Client: The target is aminodeoxychorismate/anthranilate synthase component II from Flavobacteriales: MSMREDMRVCLCERSNLRPMRITLFDNHDSFTWNLAHDLGRFGWTVNVVREGAWTADHWVQTDALVLSPGPGLPEEHAQLMDVTAEALRRGVPTLGVCLGMQALAVHAGGTLRNLEAPLHGRRSAMTVDAAAATCGPLGTMWEGLGPSMEVGHYHSWVVEEESLPAGWHVNARSSQGVPMAMGHESLPVAGVQFHPESVLTPQGRDLLRGWGEAAQRCLAISASNVSLNFS

The starting nanobody, numbered sequentially, is: QVQLVESGGGLVQAGGSLRLSCAASGSTFSTIEMGWYRQAPGKQRDFLAVISSDGITLYADSVKGRFTISRDNAKNTAYLQMNSLKVEDTAVYYCAAGVIGYDESSYWGQGTQVTVSS

The predicted pose of the binder on its target:
């Protein structure tokens, strides 16, 4: 026990020096590469794995997961829903972007609604909820952002807020009330409906840094608890 | 459906310049975001630059100040002006049009080789 606690302290110090390894699950979207570039500028390693190429070995090499944008609906993609479910079961810090947010919602039992007049390729302001920064393990990703943010819209489908089960919270909304971000009160997961990598989202890189820093804290906590957890 | 064809690649000495073109057909080009990317052998694809339909640009840190993305909507063409080229810029260069419709993946060109010699 004493030796394990000494090793735990040493391992935490050494793993705090090792770059966080982000896997970016690519749903066949060119924005995946913009996202990979943005995430990589903060000292983390980013490995892009295309849909269809995911294997069990990828979990060994993944500290945190980003689910990319993509066309269509989450259930139309070959591996997206399985990867989403397993990430949540493993407690892997996860960010879902656009399609990826929708995958998180659908996995939780939520439903999606088609927009009658989608705002594809346009920007507008969204309101960040005052409580977003305290919403669960990843809430601090919102620190210093809001109360209003300009964001780029590229989507035709949105999460139905009323369909989300207990524990999920909408962290940002469009002027029309559309959920633009969500988080979970206890799971290390967050979703954004907008594109933080887009030229139309000026503060998007700040948001991505905030997510990555929050994910690192989650990983540090999990490392200290590994000998006590039973999955 | 959108088709993209890159051109303008070739062999160039370090310090030189090249201008890549990406000709688009089959869509309303003026409403589409266009991007340039590259991939060296054994490496992941790299983002280089993007230009919105309104002309707003974003660059990767590695090429900022050396590369300029532009578009000519009358010619349905996006460009990448590459100056002060370095050996590490050697790659296949791709253009892409962002997601245009609900059921469509991003559209990619075939790629054009750029080789920078010392």

Consultant: Every structure and outcome here comes from computational prediction rather than experiment.

Client: The first candidate is Y102H+E104A. Binder Y102 shares a backbone hydrogen bond with target G72 and rests against L73, S156 and W157. Binder E104 grazes target P71. What happens?

Consultant: Predicted binding is much weaker. H102 only brushes target G70, P71 and Y154, while A104 still grazes target P71. Losing the tyrosine's packing is the likely cause, though neither mutation is isolated.

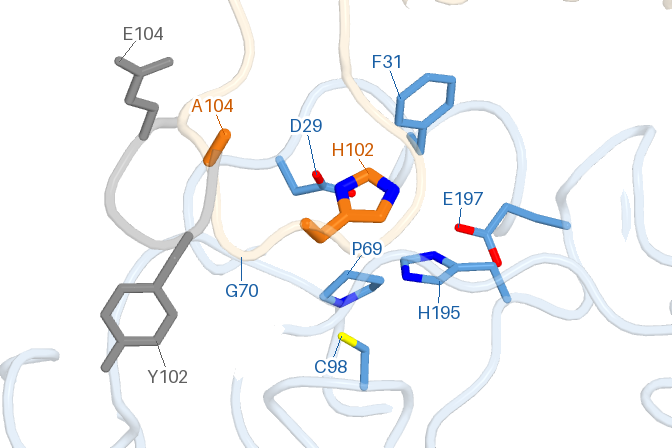
Y102H+E104A near target D29, F31 and G70, with the old binder overlaid on the new pose, old side chains gray, new ones orange and target residues blue. Only one of the repeated predictions is pictured each time, with dashes for its possible hydrogen bonds; the text goes by what most predictions agree on, which may be fewer bonds.

Client: What about A96N+Y102S? Binder A96 lightly touches target S30, and Y102 has the contacts just described.

Consultant: This is expected to hurt badly. No reliable binding pose emerges, but serine is probably too small to replace the aromatic ring.

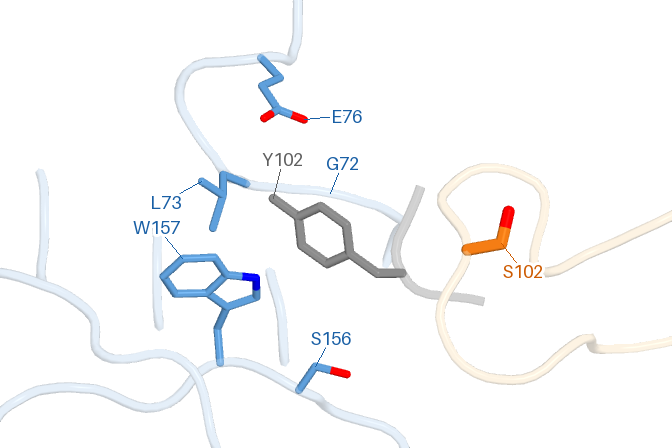
Y102S overlaid on the earlier pose, near target G72, L73 and W157.

Client: And T57R+D103E+S106G? Binder T57 grazes target V199, D103 sits near the similarly charged target E76, and S106 hydrogen-bonds to target D29 and S30.

Consultant: Predicted affinity falls sharply, with no dependable pose. Glycine removes a hydrogen-bonding hydroxyl and glutamate keeps the negative charge, which may both matter.

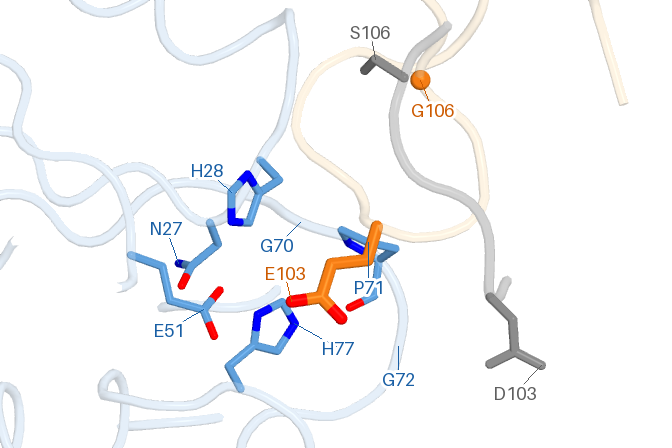
D103E+S106G overlaid on the earlier pose, near target H28, G70 and P71.

Client: How does I32V+G98R+I100Y fare? Binder I32 has no steady contact, G98 skims target S30, and I100 skims target H120.

Consultant: It is predicted to boost binding and becomes the parent sequence. R98 forms salt bridges with target D29 and E197, hydrogen-bonds to H195 and lies against F31 and Y154. Y100 rests on target H120 and Y154. Arginine seems suited to this patch, since its long stem can cover aromatic rings while its charged tip reaches the acids. Still, the gain belongs to all three mutations together.

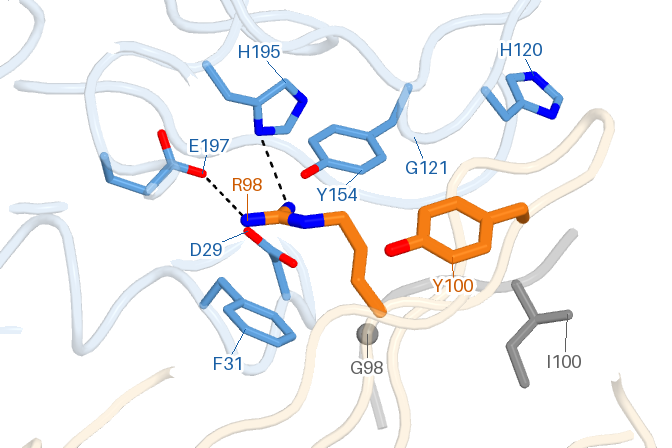
G98R+I100Y with target D29, F31, H120, Y154 and E197.

Client: Next is S52Y+R98N+Y100L. Binder S52 brushes target V199 and L200, while R98 and Y100 both lean on target Y154.

Consultant: The combination is computed to be very unfavorable, and the nanobody cannot be placed reliably. Asparagine lacks arginine's reach and charge, so the salt bridges probably disappear.

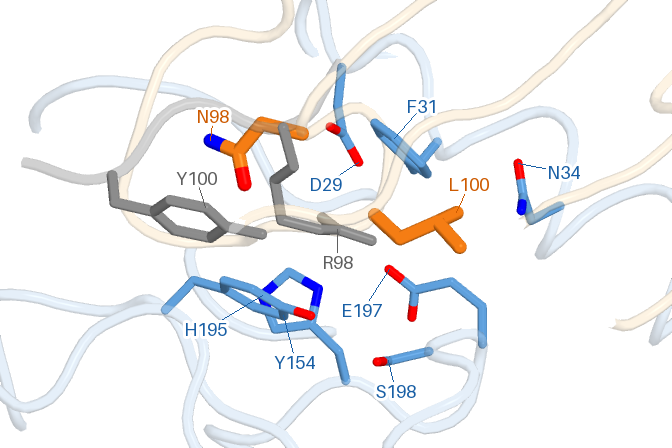
R98N+Y100L overlaid on the earlier pose, near target D29, Y154 and E197.

Client: What does E33T+S52F+A97L do? Binder E33 hydrogen-bonds to target Y154 and the V199 backbone. S52 grazes target V199 and L200, and A97 grazes target F31.

Consultant: It is predicted to diminish binding greatly, leaving no trustworthy pose. Threonine may be too short for those hydrogen bonds, and the two larger side chains may crowd the interface.

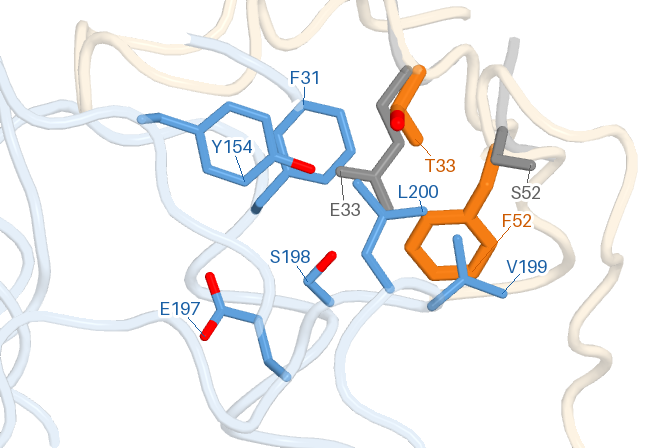
E33T+S52F overlaid on the earlier pose, near target F31, Y154 and V199.

Client: And L58E+G101V? Binder L58 sits against target V199, and G101 just reaches target Y154.

Consultant: Predicted binding is essentially unchanged, so the parent sequence stays. E58 gains a salt bridge with target R205 but approaches the acidic target D38, and V101 makes no steady contact. Repulsion and lost packing may cancel the attraction.

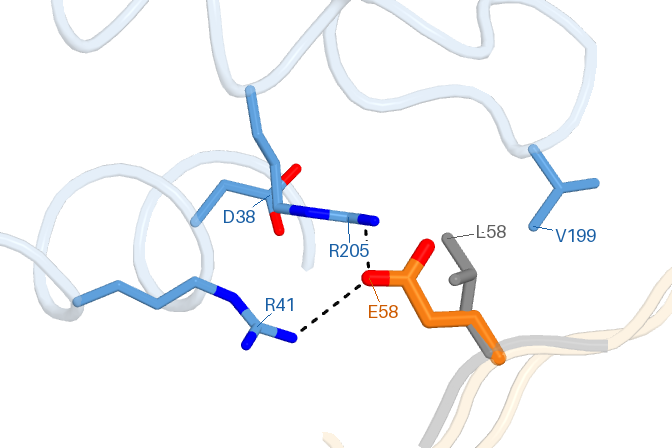
L58E with target D38, V199 and R205.

Client: What about G35I+D54E+R98N? Binder G35 skims target F31, D54 pairs with target R123, and R98 pairs with target D29 and E197.

Consultant: Predicted affinity falls steeply, and the pose is uncertain. Losing arginine is again a plausible cause, although added bulk at 35 or a longer acid at 54 could contribute.

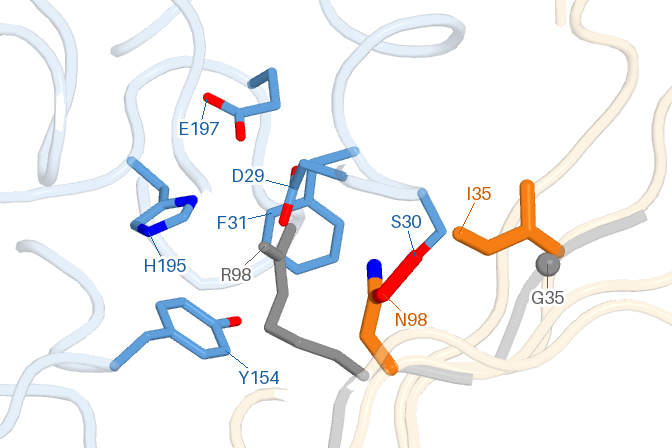
G35I+R98N with target D29, F31 and E197.

Client: How about L58D+E104Y? Binder L58 contacts target V199, while E104 now lies against target C98 and Y154 and hydrogen-bonds to H195.

Consultant: Predicted affinity rises, making this the parent sequence. Y104 hydrogen-bonds to target D29 and settles against D29, G70 and Y154, although binder R98 gives up its bridge to D29. D58 pairs with target R205 while sitting near D38. Glutamate at 58 makes the same contacts in a candidate with no gain, so the tyrosine is the likelier contributor, though that is unproven.

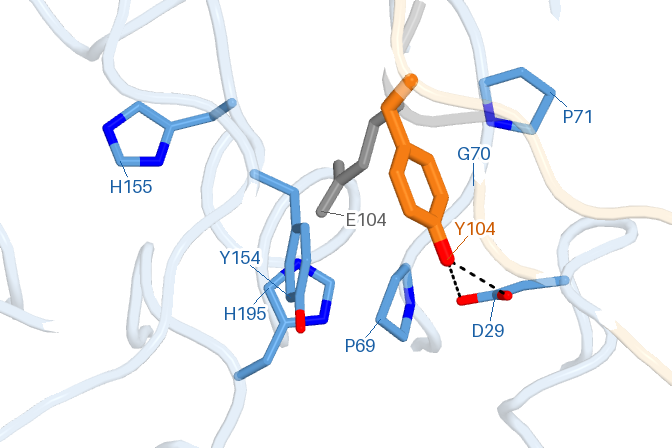
E104Y with target D29, G70 and Y154.

Client: Next is R98G+Y104R+S105A. Binder R98 bridges to target E197, Y104 bonds to target D29, and S105 has no steady partner.

Consultant: Binding is predicted to be far weaker, with no reliable pose. Stripping two residues that both contact target Y154 probably undermines the CDR3 loop's hold.

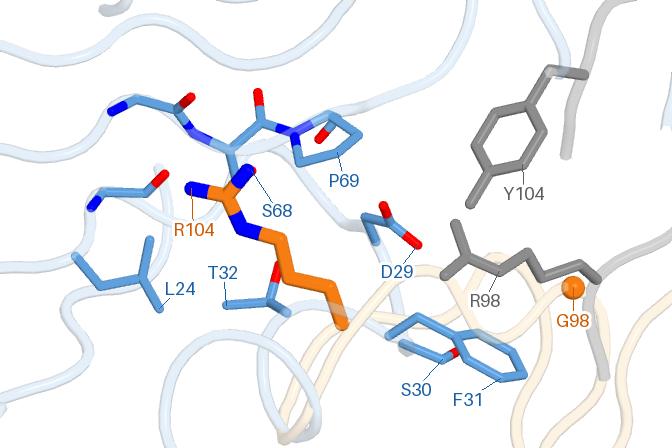
R98G+Y104R overlaid on the earlier pose, near target D29, S30 and F31.

Client: What of E33L+A96V+D103Q? Binder E33 now hydrogen-bonds to target Y154 and S198, A96 rests on target F31, and D103 grazes target S156.

Consultant: These mutations are expected to hurt substantially. L33 contacts target F31 and Y154, V96 contacts target S30 and F31, and Q103 touches target W157 while its backbone bonds to H120 and S156. Those contacts apparently cannot replace glutamate's hydrogen bonds, which leucine's side chain cannot form.

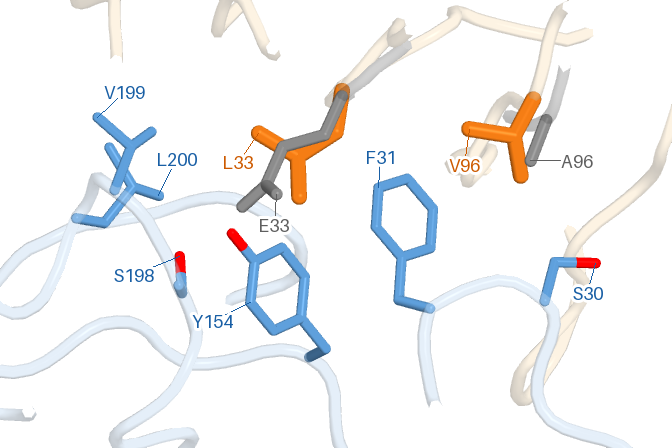
E33L+A96V with target F31, Y154 and S198.

Client: And A97N+Y100K+D103L? Binder A97 brushes target F31, Y100 lies on target H120, and D103 brushes target S156.

Consultant: The set is computed to be strongly unfavorable. N97 grazes target S30 and F31, K100 still meets target H120, and L103 has no steady contact. Binder E33 and A96 lose some packing, but these modest changes do not clearly explain so large a drop.

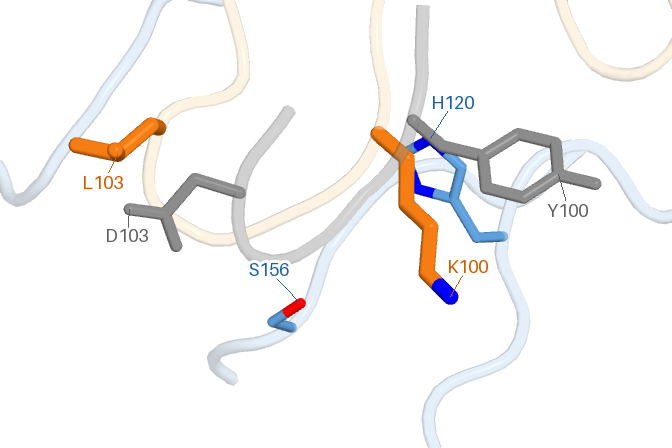
Y100K+D103L with target H120 and S156.

Client: How does D58A+R98G do? Binder D58 pairs with target R205, and R98 engages target F31, Y154, H195 and E197.

Consultant: Predicted affinity falls a long way. A58 merely skims target V199, and G98 skims target F31. Both salt bridges vanish, and binder Y104 loses contact with target Y154, suggesting that arginine may also support the surrounding loop.

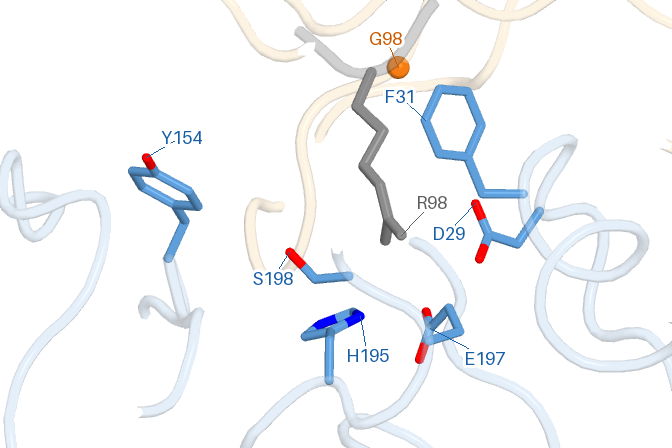
R98G with target F31, Y154, H195 and E197.

Client: What about E33L+A96I? Both original residues touch target F31, and binder E33 bonds to target Y154 and S198.

Consultant: The pair is predicted to diminish binding markedly. L33 keeps target F31 without the hydrogen bonds, and I96 contacts target S30 and F31. Binder Y37 loses target W33 and N34, so the added bulk may displace the framework.

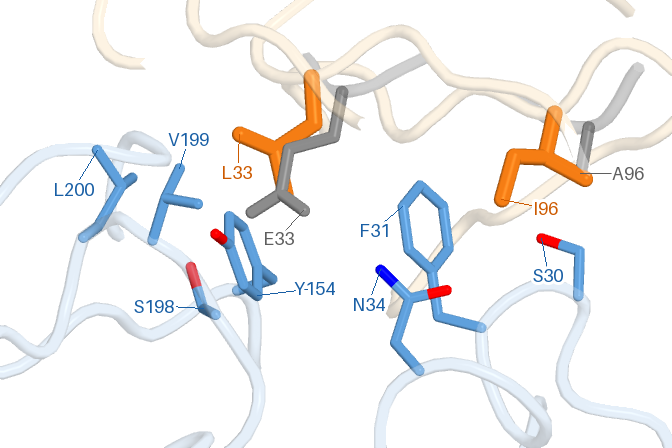
E33L+A96I with target S30, F31 and N34.

Client: And E33L+A96L, replacing the same two residues beside target F31?

Consultant: Predicted binding is much weaker, and no pose is dependable. Lost hydrogen bonds and crowding are both plausible, but E33L always comes with a larger residue at 96, so their effects cannot be separated.

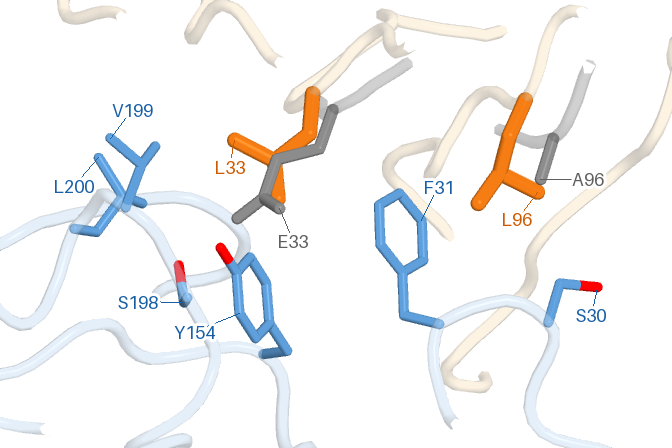
E33L+A96L overlaid on the earlier pose, near target F31, Y154 and S198.

Client: Which design is best overall?

Consultant: The one carrying I32V+L58D+G98R+I100Y+E104Y, whose predicted binding is far stronger than the starting nanobody's: QVQLVESGGGLVQAGGSLRLSCAASGSTFSTVEMGWYRQAPGKQRDFLAVISSDGITDYADSVKGRFTISRDNAKNTAYLQMNSLKVEDTAVYYCAARVYGYDYSSYWGQGTQVTVSS

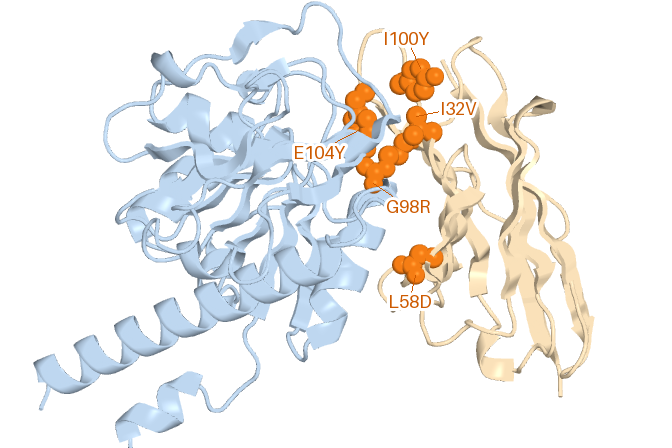
The final complex, with the target pale blue, the binder pale orange and the mutated side chains as orange spheres.

Client: So what does this target want from a binder?

Consultant: The predictions favor side chains that combine packing with polar bonds around target F31 and Y154. On the binder, that means arginine at 98 reaching target E197, glutamate at 33 bonding to target Y154 and S198, and tyrosines at 100 and 104 meeting target H120 and D29, respectively. Binder S106 adds hydrogen bonds to target D29 and S30.

The unmutated framework also carries the modelled interface: binder Y37, R45, F47 and W108 cover target S30, W33, N34 and H37, and binder D61 pairs with target R41. An acid at binder 58 appears acceptable, with uncertain benefit.

The predictions disfavor shortening binder R98, replacing E33 with leucine or threonine, and enlarging S52, A96 or A97. Replacing binder Y100 or Y104 also looks risky, as does replacing Y102 in the starting design. Every candidate combines mutations, so each single-position preference remains an inference.